# Fitting a nanobody to the helical face of an ArnR1-like protein

A largely helical surface with nonpolar side chains beside charged ones poses a double problem: a binder must cover the greasy parts closely while leaving the charges with water or a polar partner. The site here, on an ArnR1-like winged helix-turn-helix domain-containing protein from the TACK group, was of this kind, and the binder was a 124-residue nanobody. All structures and outcomes below were computed rather than measured.

Target sequence, possibly a single domain: MEPLRSKRTPYEIVWQILDYCRKPRKLTQIIQACNLNTSRAKKYLELLISKEMLSKNEEKYKTTKKGLNYLNLMQEVYQALFS

Starting nanobody: EVQLVESGGGLVQPGGSLRLSCAASGRLDNLYFMGWYRQAPGKGRELVAGILVLLDTTGYADSVKGRFTISRDNAKNTLYLQMNSLRPEDTAVYYCAFTLSRRRGGYYENVDYWGQGTLVTVSS

Predicted structure:
Amino acid sequence: MEPLRSKRTPYEIVWQILDYCRKPRKLTQIIQACNLNTSRAKKYLELLISKEMLSKNEEKYKTTKKGLNYLNLMQEVYQALFS
Amino acid sequence: EVQLVESGGGLVQPGGSLRLSCAASGRLDNLYFMGWYRQAPGKGRELVAGILVLLDTTGYADSVKGRFTISRDNAKNTLYLQMNSLRPEDTAVYYCAFTLSRRRGGYYENVDYWGQGTLVTVSS
């Protein structure tokens, strides 16, 4: 019996973006790797940049040190509340 | 330095309701997480409900889903836990907890600030 697929929460999407962008990534790579459309991806990227959790250089996005600290917090909280 | 003060605990009958409050004082720059933990006698401390501030996303432990509601008042720096349909197994000391990020980096695994706790007793 295959497990049921669950919808991703906004947490999971944020987690996936921050984790994937540990190395610099282009928008198209993020869209594909995180299963997003362009509109949703831009919304999350703008939010994360505004919170200084991502940086953008020459069309590539990279997770900042602040973003890495947030990933660690999310992992602990997610296992307790959102798994 | 941040100081957290809980209130609203007490004795209530099964099926009753209580509303816990957590007033925060001090600077809350870079607040990432706010939550309620509880510790029943002889048990470990467990996370009950939380808000991840980035997207204002709330989550609940399975044991309290549908009965408890976490909320906050940004203007007052106050976190709330509305507890409905209380059961004897909800008896515990309830703690509020805040997590802040550091500007210089560093690693936070858990909670930066704890409140003193407020006792909730659910008994006939």

Numbering runs sequentially along each chain, not by an antibody scheme. At the start, the binder's CDR1 and CDR2 loops made most of the contacts, helped by Thr99 in CDR3 and by framework Leu47, which lay against target Val77, Ala80 and Leu81. Each candidate was made from the baseline, the best design so far, and compared with it.

## Gly106→Arg + Tyr107→Phe

In CDR3, Gly106 grazed target Lys65 and Asn69, and Tyr107 grazed target Asn69 and Glu76. The main finding was that these mutations weakened the predicted interaction, so they were dropped. No reliable pose emerged. Arginine may have brought unwelcome positive charge near the lysine, or the loop may have missed the tyrosine hydroxyl.

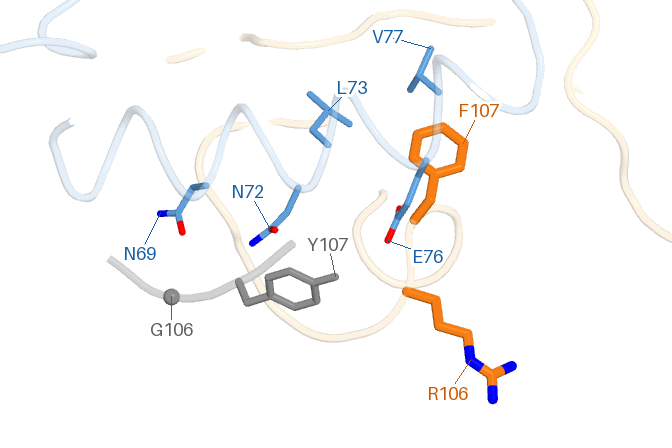
Gly106→Arg + Tyr107→Phe laid onto the baseline pose near target Asn69, Leu73 and Glu76, with old side chains gray, new ones orange and target residues blue. Dashes in these pictures mark polar contacts in a single prediction; some don't hold up in repeat predictions, and the text doesn't count them.

## Gly50→Trp + Glu109→His

Gly50 in CDR2 just reached target Leu81, while Glu109 in CDR3 had no lasting contact. The model suggested that this pair hindered recognition, and the baseline stood. The candidate could not be placed with confidence, perhaps because an indole needed more room than the glycine position offered.

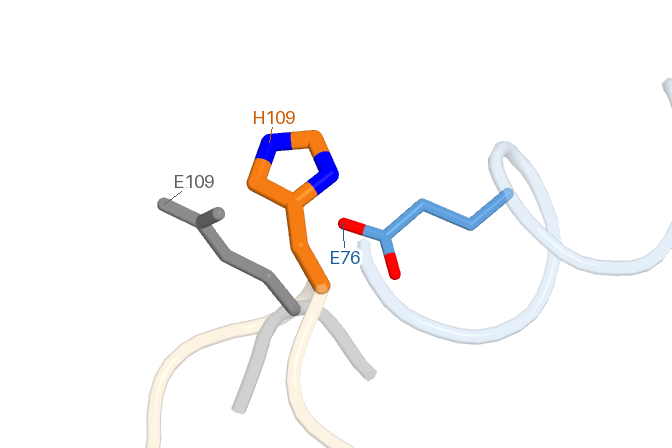
Glu109→His laid onto the baseline pose, with target Glu76.

## Gly105→Asp + Gly106→Thr

Both CDR3 glycines brushed target Lys65, and Gly106 also brushed target Asn69. Replacing them left the nanobody about as good a predicted binder, and the baseline was kept. Neither new side chain held a contact, so the aspartate apparently formed no useful salt bridge with the lysine.

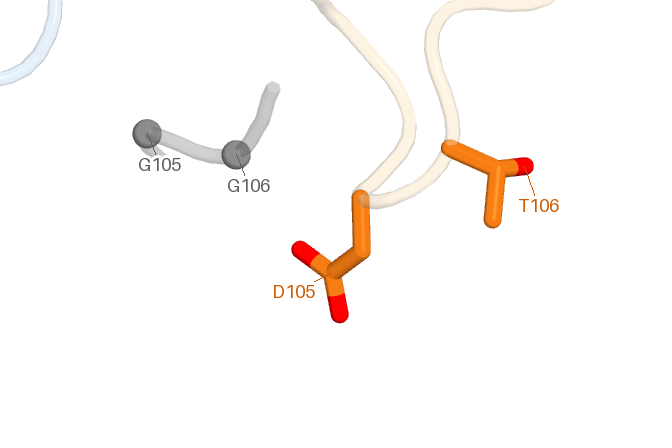
Gly105→Asp + Gly106→Thr, with the old binder laid onto the new pose and no target residue close enough to draw.

## Thr99→Glu + Gly105→Arg

Binder Thr99 rested on target Leu73, and binder Gly105 lightly touched target Lys65. Introducing the two charges weakened the computed interaction, and neither was retained. The pose was uncertain, but a carboxylate beside leucine and an arginine near lysine were both plausible mismatches.

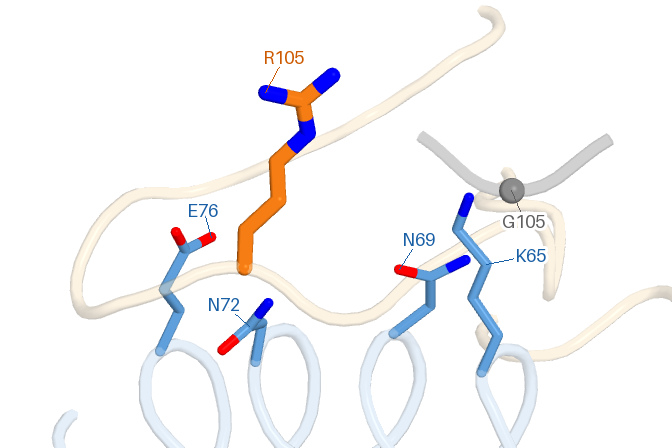
Gly105→Arg laid onto the baseline pose, with target Lys65, Asn69, Asn72 and Glu76.

## Leu52→Ser + Leu55→Tyr

In CDR2, Leu52 lay against target Tyr11 and Val77, and Leu55 against target Pro10 and Leu47. Modelling indicated poorer recognition, so the baseline stayed. With no dependable structure, the cause remained open: serine may have left nonpolar surface uncovered, or tyrosine may have crowded its neighbours.

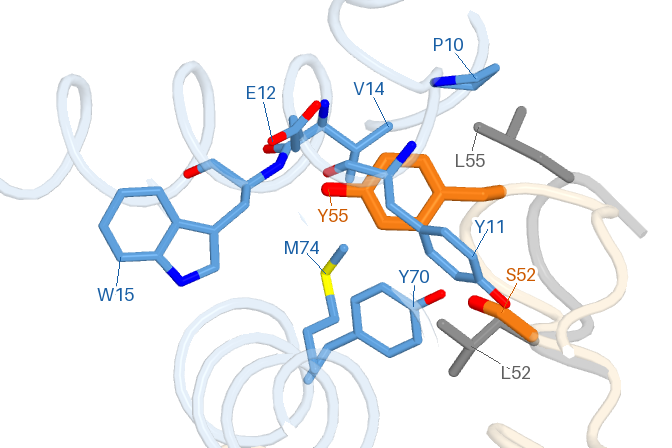
Leu52→Ser + Leu55→Tyr laid onto the baseline pose, with target Pro10, Tyr11, Val14, Tyr70 and Met74.

## Phe33→Tyr + Asn110→Ser

Phe33 in CDR1 covered target Leu73 and Val77, while Asn110 in CDR3 skimmed target Leu73 and Glu76. The mutations left a weaker predicted binder and were discarded. The model settled on no clear pose. One possible cost was moving a hydroxyl out of water and onto aliphatic side chains.

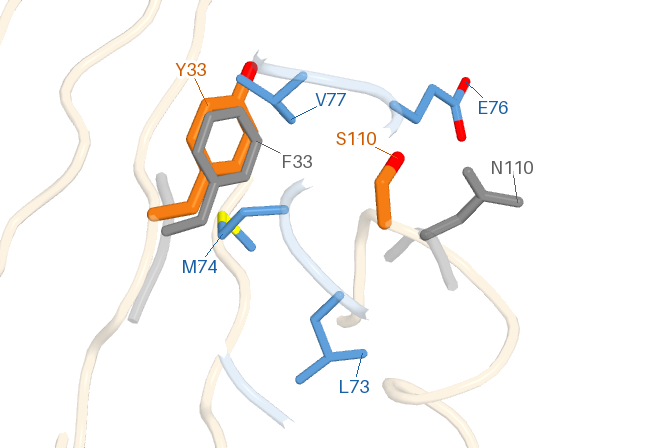
Phe33→Tyr + Asn110→Ser, with target Leu73, Met74, Glu76 and Val77.

## Tyr32→Glu + Thr57→Ser

Tyr32 in CDR1 touched target Met53, Lys66, Tyr70 and Leu73, and Thr57 in CDR2 touched target Tyr11 and Phe82. Together the mutations strengthened the predicted interaction, and this candidate became the baseline.

Glu32 kept only target Tyr70, and Ser57 scarcely reached target Tyr11. Binder Asn110 settled onto target Leu73 and Glu76, while binder Leu54 lost target Met53. These contacts did not readily explain the gain, though a negative charge near target Lys66 may have helped.

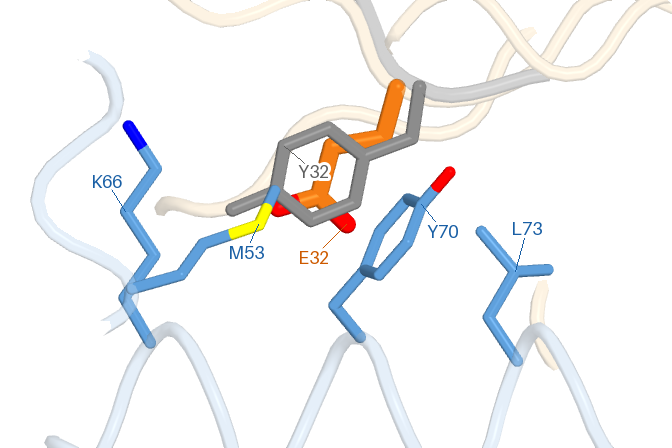
Tyr32→Glu, with target Met53, Lys66, Tyr70 and Leu73.

## Glu32→Leu + Leu55→Ala

Binder Glu32 leaned on target Tyr70, and binder Leu55 on target Pro10 and Leu47. The model suggested that this pair greatly hindered recognition, and it was set aside. No trustworthy pose was available. Losing the charge could have mattered, as could shortening a leucine to a methyl group with little reach.

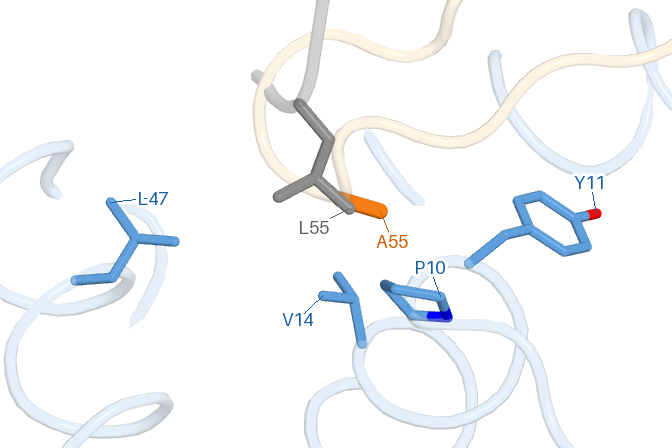
Leu55→Ala, with target Pro10, Tyr11, Val14 and Leu47.

## Leu52→Phe + Tyr107→Glu

In this baseline, binder Leu52 sat among target Tyr11, Tyr70, Leu73 and Val77, while binder Tyr107 had no stable partner. The mutations made the nanobody a much stronger predicted binder, and both were carried forward.

Phe52 kept the leucine's partners and added target Met74, and Glu107 grazed target Lys65. Binder Tyr108 gained packing against target Lys66, although binder Phe33 lost target Leu73 and binder Asn110 lost target Leu73 and Glu76. The larger, flat ring probably filled the hydrophobic patch better, but glutamate near a lysine could also have contributed.

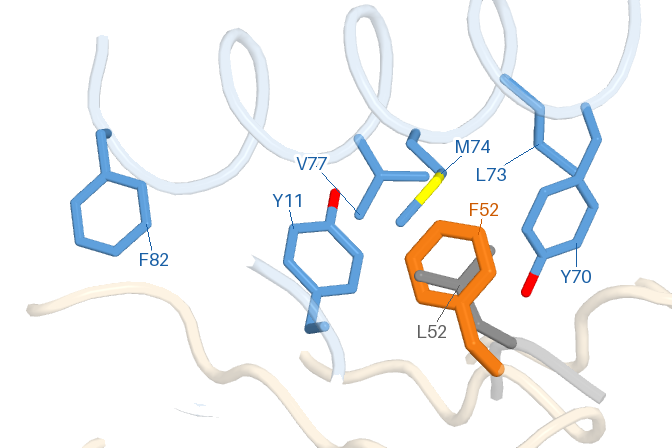
Leu52→Phe, with target Tyr11, Tyr70, Leu73, Met74, Val77 and Phe82.

## Phe33→Ile + Tyr108→Trp

Binder Phe33 touched target Val77. Tyr108 in CDR3 hydrogen-bonded to target Glu52, lay along target Lys66 and made a backbone hydrogen bond with target Asn69. The upshot was a weaker modelled interaction, and the baseline held.

Ile33 reached target Leu73 and Val77. Trp108 lay against target Lys65, Lys66 and Asn69 without either hydrogen bond, and binder Phe52 lost target Tyr70, Leu73 and Met74. Those losses may have outweighed new packing elsewhere.

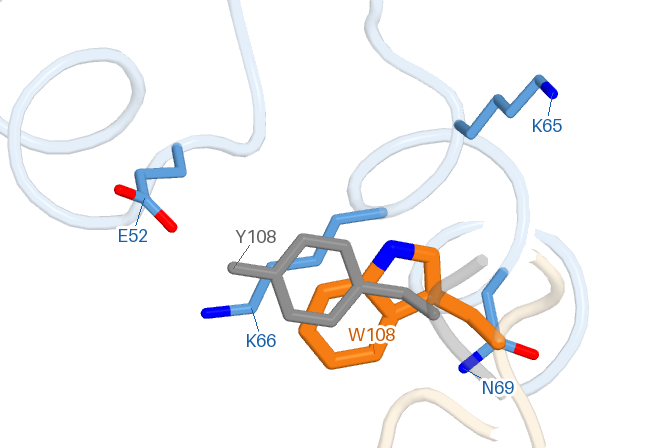
Tyr108→Trp, with target Glu52, Lys65, Lys66 and Asn69.

## Phe33→Tyr + Leu54→Met

Binder Phe33 met target Val77, and Leu54 in CDR2 nestled among target Val14, Leu47, Lys51 and Tyr70. The model pointed to far poorer recognition, and the pair was dropped.

Tyr33 added target Leu73, while Met54 traded target Val14 for Leu48 and Met53. However, target Lys66 lost both its hydrogen bond from binder Asn30 and its packing with binder Tyr108, and binder Leu55 left target Leu47. Accommodating the new side chains seemed to disturb the surrounding interface.

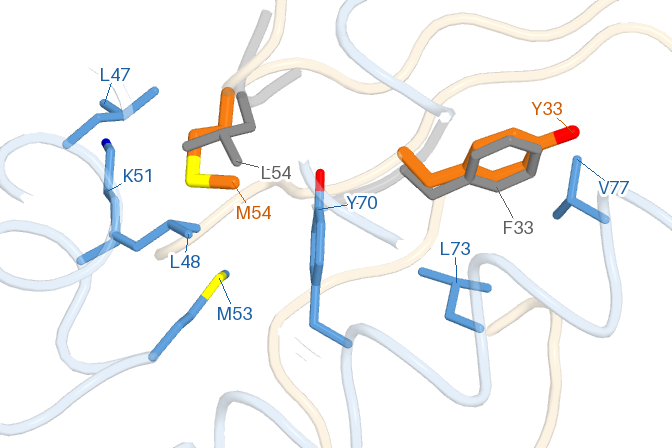
Phe33→Tyr + Leu54→Met, with target Leu47, Leu48, Lys51, Met53, Leu73 and Val77.

## Phe33→Val + Tyr108→Trp

Binder Phe33 again began on target Val77, and binder Tyr108 on target Glu52, Lys66 and Asn69. This pair left a roughly equal predicted binder, which did not replace the baseline.

Val33 and Trp108 touched the same residues as in the isoleucine candidate, but binder Phe52 kept target Met74 while losing Tyr70 and Leu73. Since only position 33 distinguished the two candidates, the smaller valine appeared easier to accommodate alongside Trp108.

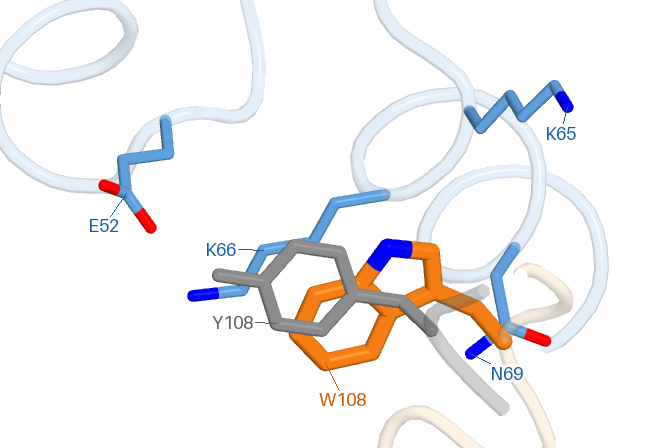
Tyr108→Trp beside target Glu52, Lys65, Lys66 and Asn69.

## Phe52→Tyr + Leu54→Phe

Binder Phe52 contacted target Tyr11, Tyr70, Leu73, Met74 and Val77, and binder Leu54 occupied the adjoining patch around target Leu47. Enlarging both sharply weakened the predicted interaction, and neither mutation was kept. The pose was unresolved, leaving a buried hydroxyl or an oversized ring as possible causes.

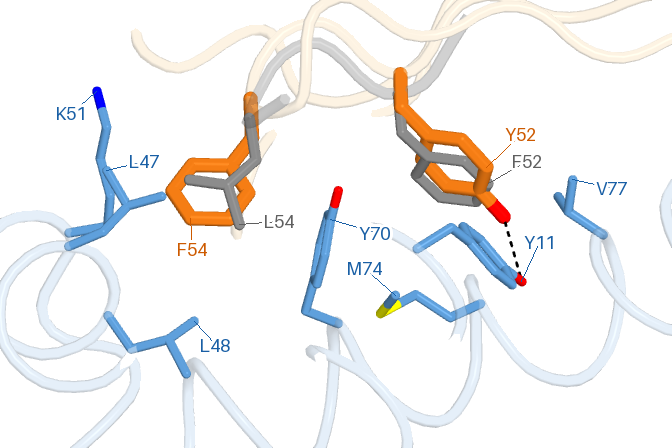
Phe52→Tyr + Leu54→Phe, with target Tyr11, Leu47, Lys51, Tyr70 and Met74.

## Phe33→Tyr + Leu55→Val

Binder Phe33 rested on target Val77, and binder Leu55 on target Pro10, Tyr44 and Leu47. The model suggested severely hindered recognition, so the baseline remained.

Tyr33 added target Leu73, Val55 touched target Pro10, Tyr11 and Val14, and binder Leu54 exchanged target Val14 for Met53. The contacts alone did not explain so large a loss. Each Tyr33 candidate had fared worse, casting suspicion on the hydroxyl, though none isolated it.

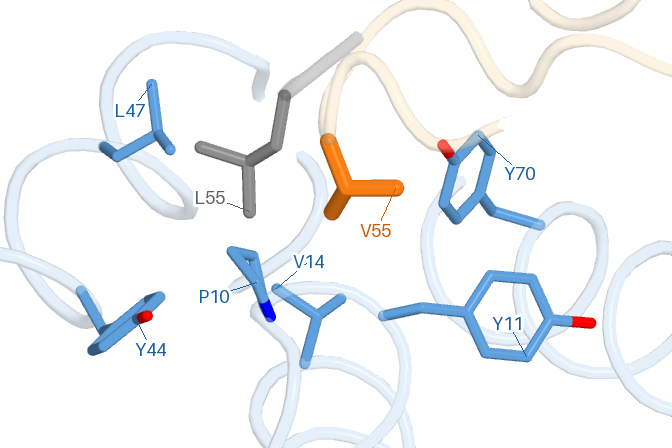
Leu55→Val, with target Pro10, Tyr11, Val14, Tyr44 and Leu47.

## Phe33→Leu + Phe52→Trp

Both binder phenylalanines touched target Val77, with Phe52 extending to target Tyr11, Tyr70, Leu73 and Met74. Replacing them left a far weaker predicted binder, which was discarded. No convincing pose was found. Tryptophan may have exceeded the space that suited phenylalanine, although Leu33 could have shared the blame.

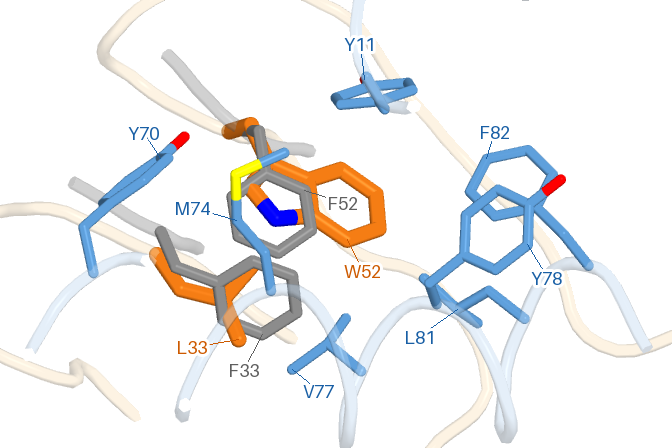
Phe33→Leu + Phe52→Trp, with target Tyr11, Tyr70, Met74, Val77 and Phe82.

## Glu32→Leu + Leu54→Gln

Binder Glu32 and Leu54 shared target Tyr70, and Leu54 also met target Val14, Leu47 and Lys51. The key result was a much weaker computed interaction, and the baseline stood. The geometry was uncertain, but the pair plausibly put a polar amide on greasy surface while removing a helpful charge.

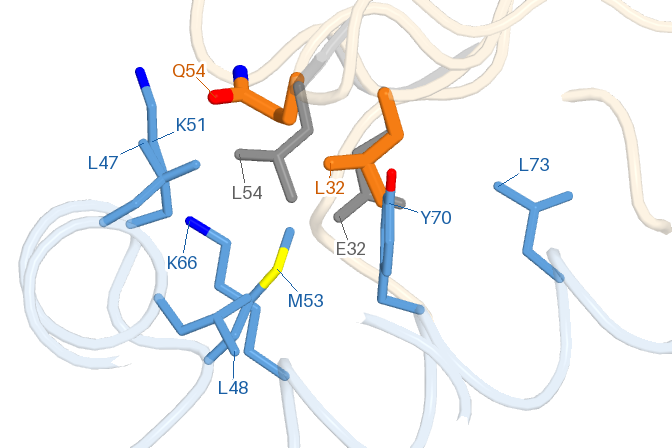
Glu32→Leu + Leu54→Gln laid onto the baseline pose, with target Leu47, Lys51, Lys66 and Tyr70.

## Leu54→Ile + Tyr108→Phe

Binder Leu54 spanned target Val14, Leu47, Lys51 and Tyr70, while binder Tyr108 engaged target Glu52, Lys66 and Asn69. According to the model, recognition suffered greatly, and the mutations were not retained.

The pose shifted: Ile54 kept only target Lys51, and Phe108 had no persistent contact. Binder Asn30 lost its hydrogen bond, and binder Leu55 left target Pro10 and Leu47. Branching nearer the backbone, removing a hydroxyl, or both apparently sufficed to unsettle the fit.

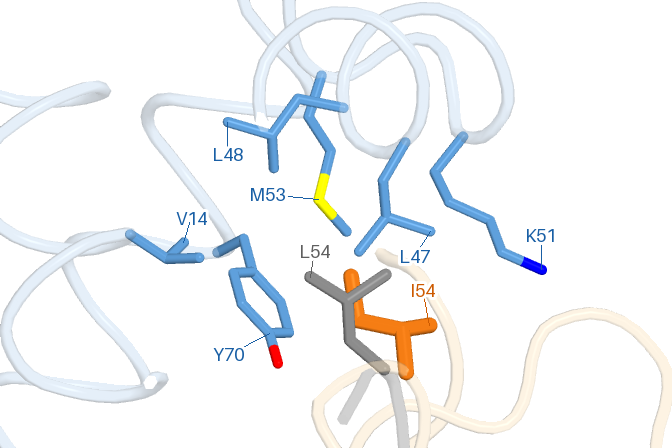
Leu54→Ile, with target Val14, Leu47, Lys51 and Tyr70.

## Leu55→Ile + Asp112→Lys

Binder Leu55 lay against target Pro10, Tyr44 and Leu47, whereas Asp112 in CDR3 had no regular contact. The mutations left a stronger predicted binder and were adopted.

Ile55 touched target Pro10 and Tyr11, and Lys112 found no steady partner. Binder Phe33 regained target Leu73, binder Leu54 swapped target Val14 for Met53, and binder Ser57 lost target Tyr11. Repacking may have helped, but an effect of the charge reversal could not be excluded.

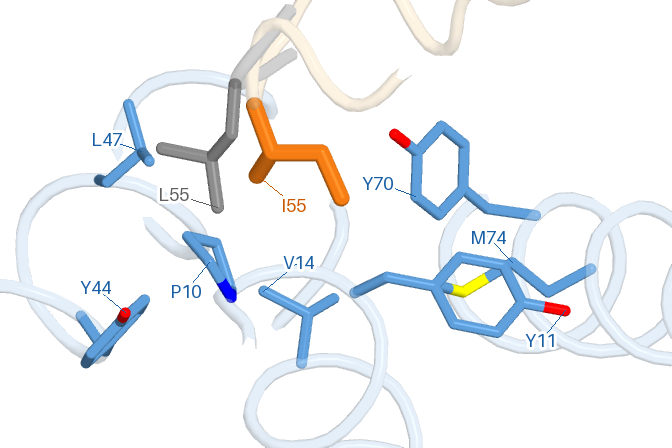
Leu55→Ile, with target Pro10, Tyr11, Val14, Tyr44 and Leu47.

## What the predictions favored

The best design carried Tyr32→Glu + Leu52→Phe + Leu55→Ile + Thr57→Ser + Tyr107→Glu + Asp112→Lys. It was predicted to bind far better than the start, with a confidently modelled interface.

Final sequence: EVQLVESGGGLVQPGGSLRLSCAASGRLDNLEFMGWYRQAPGKGRELVAGIFVLIDSTGYADSVKGRFTISRDNAKNTLYLQMNSLRPEDTAVYYCAFTLSRRRGGEYENVKYWGQGTLVTVSS

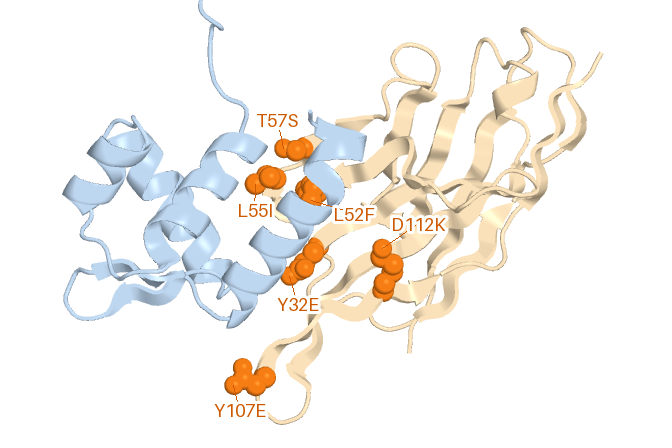
The whole final complex, with the target pale blue, the binder pale orange and side chains that differ from the start as orange spheres.

The predictions favored a closely fitted hydrophobic core in CDR2: phenylalanine at 52 against target Tyr11, Tyr70, Leu73, Met74, Val77 and Phe82; leucine at 54 against target Leu47, Lys51 and Met53; and isoleucine or leucine at 55 beside target Pro10. Binder Phe33, Leu47 and Thr99 extended the cover along the target helix from Leu73 to Leu81, where binder Tyr60 added a backbone-to-backbone hydrogen bond.

Around that core, they favored polar partners. Binder Asn30 hydrogen-bonded to target Lys66, binder Tyr108 to target Glu52, and both Tyr108 and Asn110 of the binder to target Asn69. Glutamates at binder positions 32 and 107 accompanied gains, possibly by complementing the target's lysines.

Because mutations came in pairs, individual preferences remained inferences. Within that limit, the predictions argued against hydroxyl-bearing side chains at binder positions 33 and 52, tryptophan at 50 or 52, any tested replacement of Leu54, smaller or aromatic residues at 55, and arginine at 105 or 106 near target Lys65.